The starting design was a 117-residue nanobody (VHH) modelled against an ORF6C domain-containing protein from an Anaerolineales bacterium, possibly a single domain of that protein.

Target sequence: MDSIEQRLSPRESVTPDQASQISQAVKTVAIALGKQTQRSEFGAVYGELYRKFGITSYKLMPASRFKESMQFLTEWYRSLTGSDEIPF

Starting design: QVQLQESGGGLVEAGGSLRLSCLGSGLFDTLLATGWFRQAPGKEREFVASIWSVDDKTNYADSVKGRFTISRDNAKNTVYLQMSSLKPEDTAVYYCAGKRWGKPPVWGQGTQVTVSS

Modelled complex:
């Protein structure tokens, strides 16, 4: 039936597994940010992600930008925990 | 799911060198960082070195700076620990660990390094 190749428009957005990874990374960043600001920061982190990637939901992240989104969230996390932070 | 397997441990004389490997499988690319820890008999597990997946930035425990080098080979899903100028106090079981987003770290089973005088 359908080819698994790139001809399918439904592949423009991330898979459910990729979406789950984005949401887990957002939560991790939000918790780290919230420790610094002493408030809940989930909306702020989702909002910044949405603004940077031009999306209205993390499930709508273009599949082609999935890696970039994870790199963005990784760099944000590290900026909150310091460059000399032991990541574990 | 991610699985980690260490290799390269063994017996080496003081002043010698040894390279440890940490082979990742599964969703290895989803780790935000990989690191090495060690545990000597009767001691707590301690941090040795880490490397960030995004840019390969490294951190080292003070006790190993200048002697150990952590590196990554993405094509082989492997993180290395090059150990040089080994001392008897480096004797320990060395563990590879991978930091995951929103989940506990994943750990390998460890590889023994023994440094004789």

Residues were numbered sequentially along each chain, not by an antibody scheme. The binder's W101, in CDR3, lay on a helical face of the target, against Q24, A25, T28, M70 and T74. In CDR2, W52 rested on target T74, Y77, R78 and P87, while D55 formed a salt bridge with target R78. Framework and CDR side chains gathered around the target's C-terminal loop, which ends in P87 and F88. All structures were predicted, and binding outcomes were computed from them rather than measured.

The CDR1 substitutions T30→S and G35→Y were likely a wash. Y35 reached target P87, as did binder P105, but S30 gave up the contact with target Q21 and binder K99 came off target F88. The gains and losses may have cancelled, and neither substitution was kept.

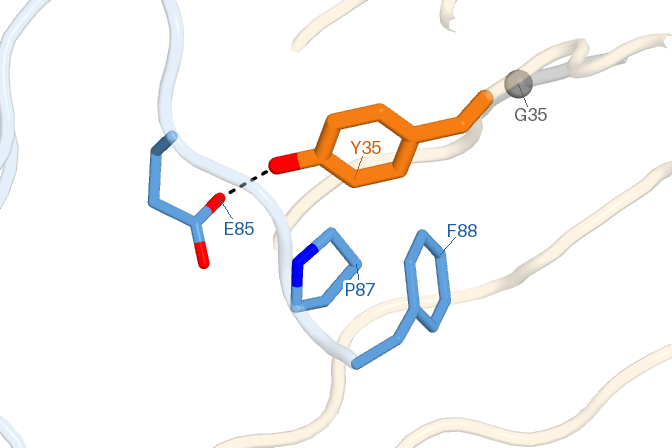
G35→Y beside target E85, P87 and F88, with the old side chain in gray, the new one in orange and target residues in blue. Only one of the repeated predictions is pictured each time, with dashes for its possible hydrogen bonds; only those that persist from model to model count as bonds in the text.

W101→I, in CDR3, was a large predicted regression from the best design so far. Tryptophan had spanned the target's helices from Q24 to T74, whereas the variant could not be placed reliably. A short, branched side chain probably could not cover the same surface.

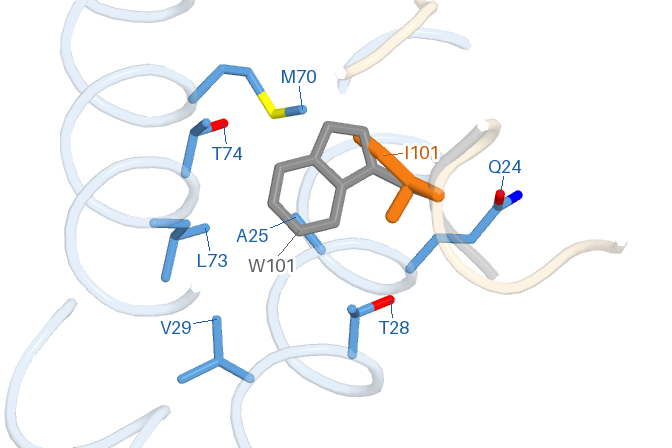
W101→I with target Q24, A25, T28, M70 and T74.

For predicted binding, N59→G in CDR2 was inconsequential. Glycine only grazed target D84, where asparagine had rested. Binder S50 and W52 gained contact with target I86, while binder K57 approached the similarly charged target R78. The asparagine side chain seemed dispensable, but the substitution was not adopted.

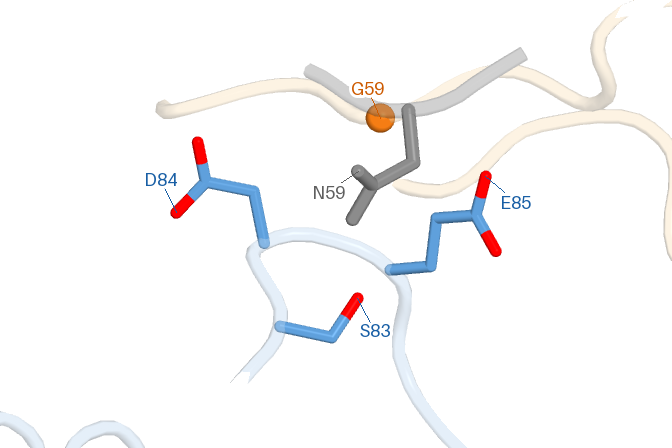
N59→G near target S83, D84 and E85.

With G35→D in CDR1 and G98→S in CDR3, predicted affinity was maintained. Both glycines had brushed target F88; D35 now skimmed target P87 and S98 made no lasting contact. The binder shifted, withdrawing F37, A97 and K99 from target F88 and bringing K57 and N59 against target R78 and S83, respectively. The starting design was retained.

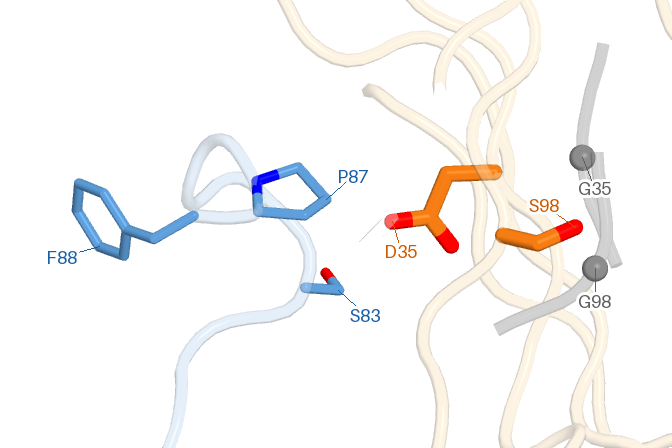
G35→D and G98→S with target S83, P87 and F88.

W52→R, in CDR2, was likely a major setback. The indole ring had lain across target T74, Y77, R78 and P87, and no dependable binding mode emerged without it. Arginine lacks that broad aromatic face and may also have been repelled by target R78.

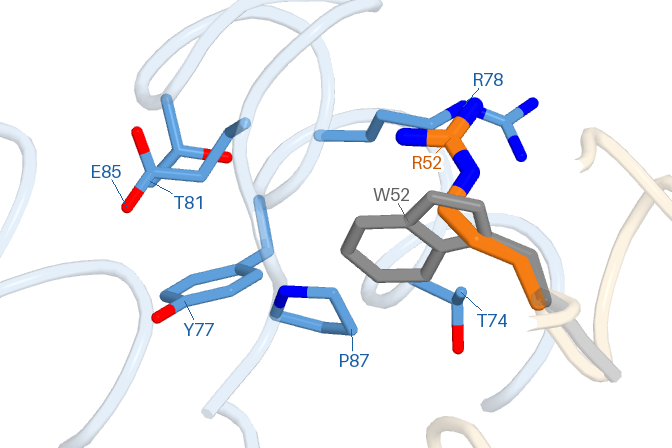
W52→R, laid onto the earlier design's pose, with target T74, Y77, R78 and P87.

W52→M also fell far behind the best design so far in predicted binding, leaving the binder's position uncertain. Methionine is uncharged and hydrophobic, so charge alone could not account for the sensitivity of this position.

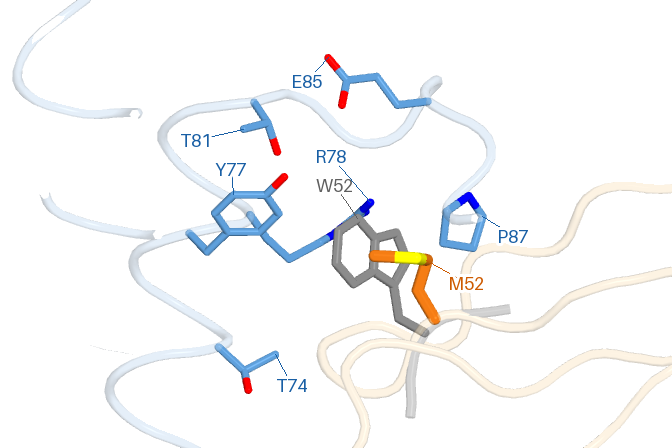
W52→M beside target T74, Y77, R78 and P87.

For modelled binding, W101→L was very harmful. Like isoleucine, leucine yielded no convincing complex. Moving the branch point did not help, which suggested that the patch around target A25, T28 and M70 needed the size and flatness of tryptophan.

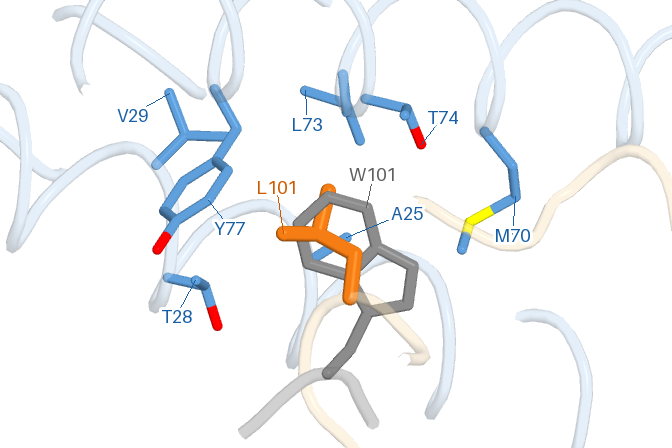
W101→L with target A25, T28, M70, T74 and Y77.

After W52→L, computed affinity worsened sharply, and the binder again had no reliable placement. Arginine, methionine and leucine all removed the ring that linked the target's helix to its P87, making that loss the simplest shared explanation. Both interface tryptophans stayed.

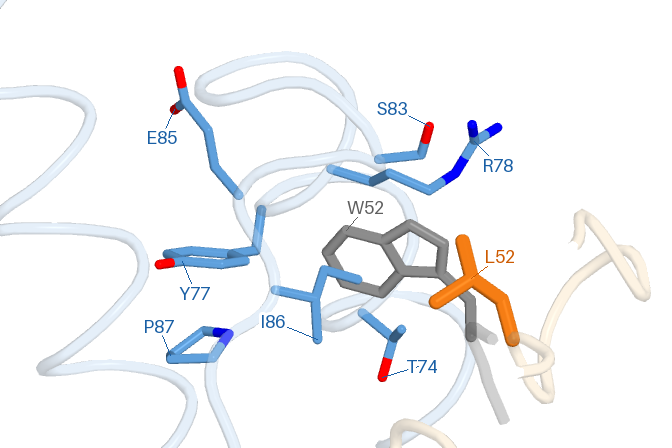
W52→L near target T74, Y77, R78 and P87.

The CDR1 pair L32→R and A33→E was likely an improvement. L32 had rested on target Y77 and A33 on target P87. Now R32 formed a salt bridge with target E85, which E33 only brushed, and binder G102 lost its backbone hydrogen bond to target T28. The new charge pair may have outweighed the losses, although neither substitution was tested alone. Both were carried forward.

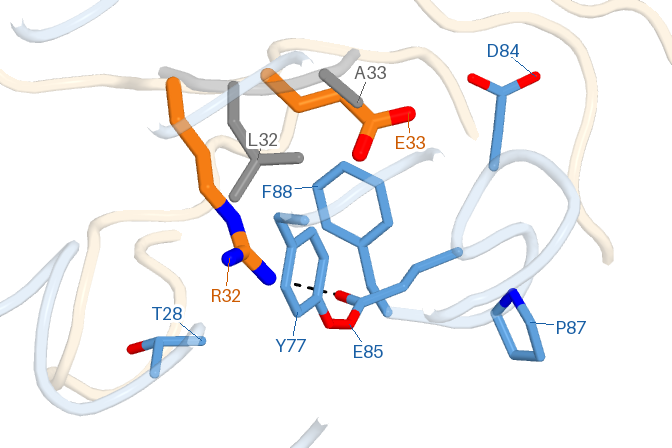
L32→R and A33→E with target T28, Y77, E85, P87 and F88.

K57→R, in CDR2, was a predicted regression from the best design so far. Lysine had made only glancing contact with target R78, whereas arginine pressed against it. Repulsion between the positive charges plausibly cost more than was gained from new packing of binder T30, R32 and V54 on target F66, Y77 and E75, respectively. K57 remained.

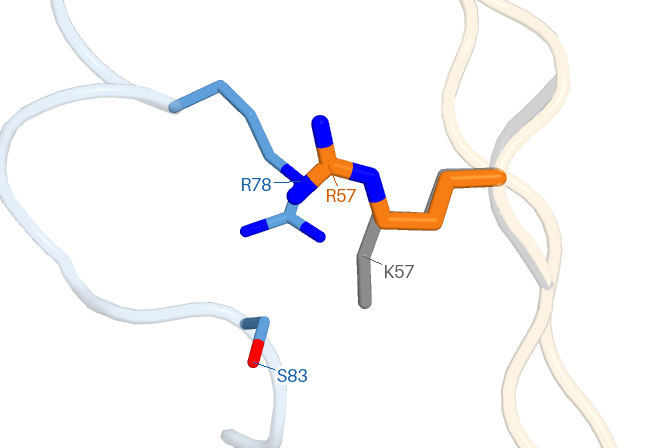
K57→R with target R78 and S83, the old binder laid onto the new pose.

For predicted binding, S50→Q in CDR2 was beneficial. Serine had made no consistent contact, but the longer glutamine reached target P87 and presumably filled space beside its ring. The gain came even though binder F47 left target I86 and binder D55 drew near the likewise negative target E75. Q50 joined R32 and E33 in the best design so far.

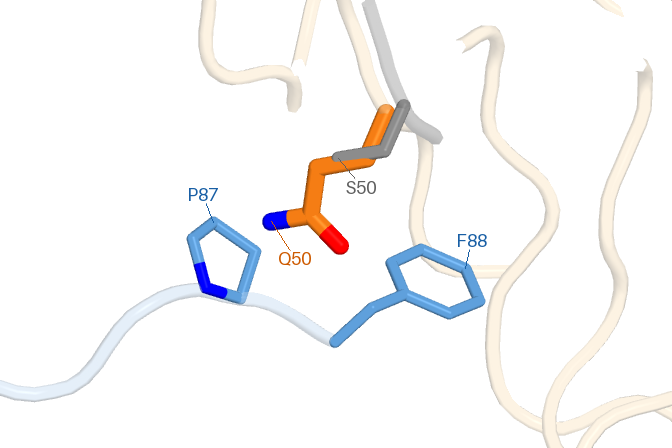
S50→Q beside target P87 and F88.

With D55→S in CDR2, expected affinity worsened greatly and no trustworthy complex was found. Serine removed the negative charge near target E75 but also gave up the salt bridge to target R78. That bridge apparently mattered much more than the neighbouring repulsion, and D55 was retained.

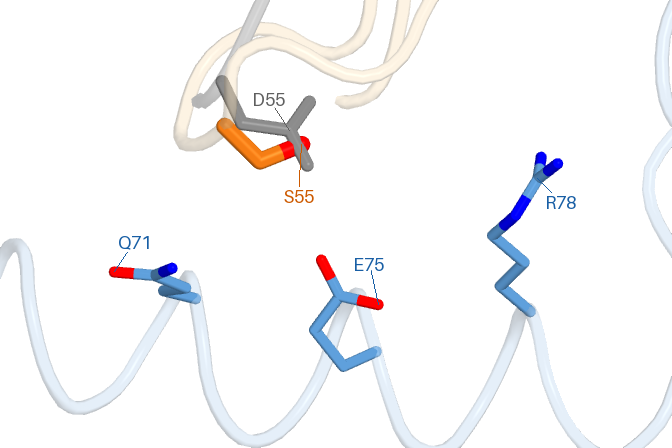
D55→S with target Q71, E75 and R78.

D29→S in CDR1 together with Q50→K in CDR2 was likely a severe setback. D29 had skimmed target Q21 and Q50 had lain against target P87, but the variant had no well-defined position. A lysine charge may have been poorly accommodated beside the nonpolar proline, though its effect could not be separated from the loss of D29.

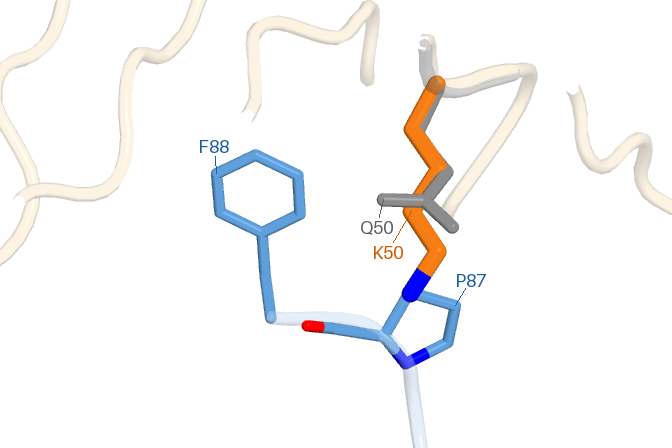
Q50→K, laid onto the earlier design's pose, beside target P87 and F88.

T34→I in CDR1 with V54→Q in CDR2 marked a steep predicted regression from the best design so far. T34 had been at the edge of target F88, while V54 had sat on target Q71 and T74. The variant could not be positioned with confidence. Either added bulk near the target's loop or a longer, polar side chain against its helix could have been responsible.

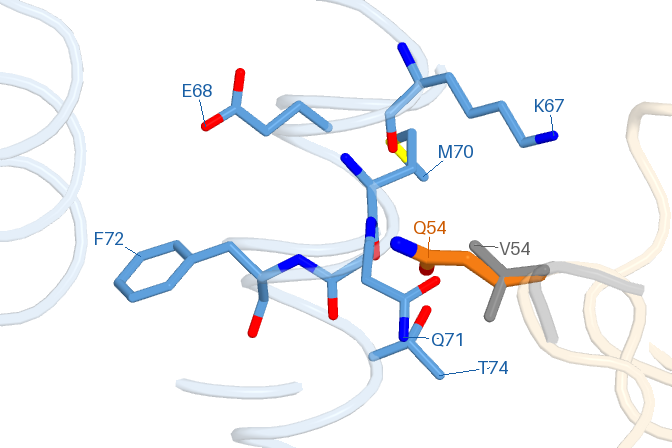
V54→Q, laid onto the earlier design's pose, with target M70, Q71 and T74.

For computed binding, G98→Q in CDR3 was strongly harmful. Glycine had only grazed target F88, yet its replacement left no credible binding mode. Serine had been tolerated here alongside G35→D in the starting design, so glutamine may have been too large for the space or for the shape of CDR3.

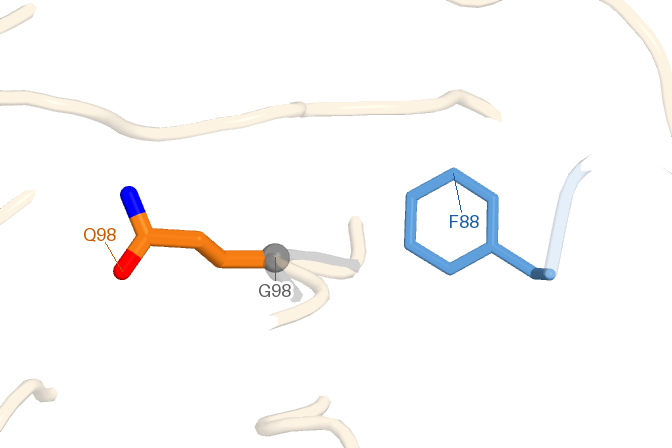
G98→Q, laid onto the earlier design's pose, near target F88.

Following E33→G in CDR1 and G98→V in CDR3, predicted affinity dropped steeply. In the best design so far, E33 had come to rest on target F88; G33 merely brushed target I86, and V98 lost glycine's light contact with target F88. Binder F47 and Q50 left target P87, with Q50 instead meeting target E85 and hydrogen bonding to the backbone of target D84. These contacts, and one from binder R32 to target I86, seemed a poor exchange for the hold on the loop's tip.

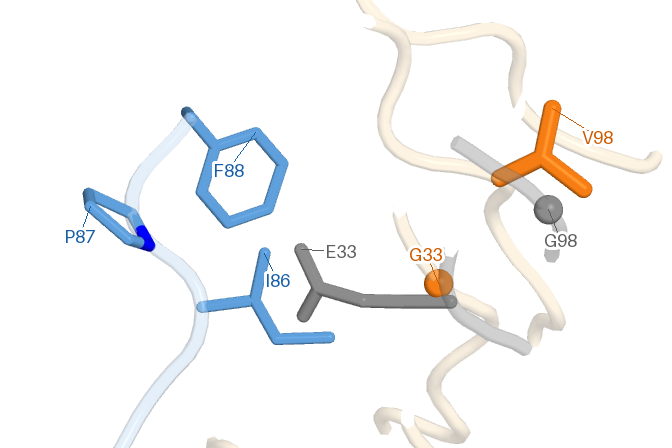
E33→G and G98→V with target I86, P87 and F88.

K99→E, in CDR3, was likely a large setback. Lysine had lain against target F88, and the variant gave no reliable complex. Glutamate offers a shorter hydrocarbon stretch to an aromatic ring, and its charge may have been unwelcome near the target's acidic C-terminal loop.

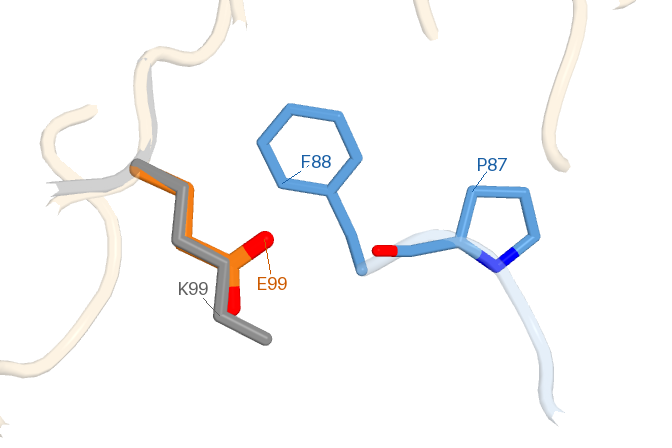
K99→E, laid onto the earlier design's pose, with target P87 and F88.

The CDR1 substitutions R32→I and E33→F were predicted to fall far short of the best design so far. I32 sat on target Y77, as R32 by then did, while F33 lay on target E85 and P87 instead of F88. Binder F47 and Q50 again lost target P87, suggesting that the added hydrophobic surface displaced useful packing. Neither substitution was kept.

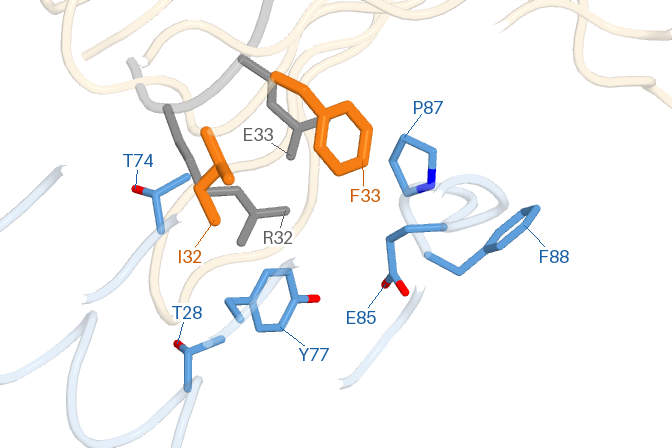
R32→I and E33→F with target Y77, E85, P87 and F88.

For predicted binding, K103→Q in CDR3 was beneficial. Neither side chain made sustained contact with the target, so direct contacts did not explain the gain. Elsewhere, binder R100 formed a salt bridge with target D17 and settled on target Q21, and binder L27 also reached target D17. Binder T30 left target Q21, and binder K57 no longer crowded target R78. The substitution may have acted indirectly on how the loops sat, and it was kept.

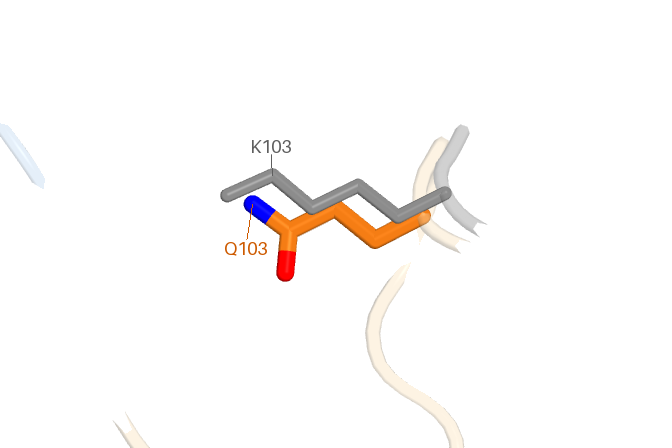
K103→Q, with no target residue close enough to be drawn.

The best design overall carried L32→R, A33→E, S50→Q and K103→Q. Its interface was modelled with confidence, and its predicted binding was far better than that of the starting design.

Final design: QVQLQESGGGLVEAGGSLRLSCLGSGLFDTLRETGWFRQAPGKEREFVAQIWSVDDKTNYADSVKGRFTISRDNAKNTVYLQMSSLKPEDTAVYYCAGKRWGQPPVWGQGTQVTVSS

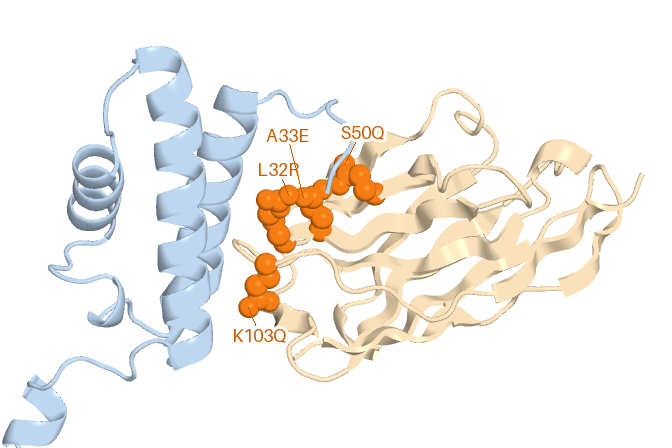
The whole final complex, with the target in pale blue, the binder in pale orange and side chains that differ from the start as orange spheres.

On the target's helices, the predictions favored broad aromatic side chains: binder W101 across the patch around target A25, T28 and M70, and binder W52 against target T74, Y77 and R78. They also favored an acidic residue at binder position 55 to pair with target R78. The best design kept a compact valine at binder position 54 and added a salt bridge from binder R100 to target D17. At the target's C-terminal loop, the preference was for close packing, with binder F47 and Q50 on target P87 and binder E33, F37, A97, K99 and P105 around target F88.

The predictions argued against aliphatic replacements for either tryptophan, arginine at binder position 52 or 57 beside target R78, an acidic residue at binder position 99 and bulk at binder position 98. Changes that drew binder F47 and Q50 off target P87 were also disfavored, even when they made new contacts nearby.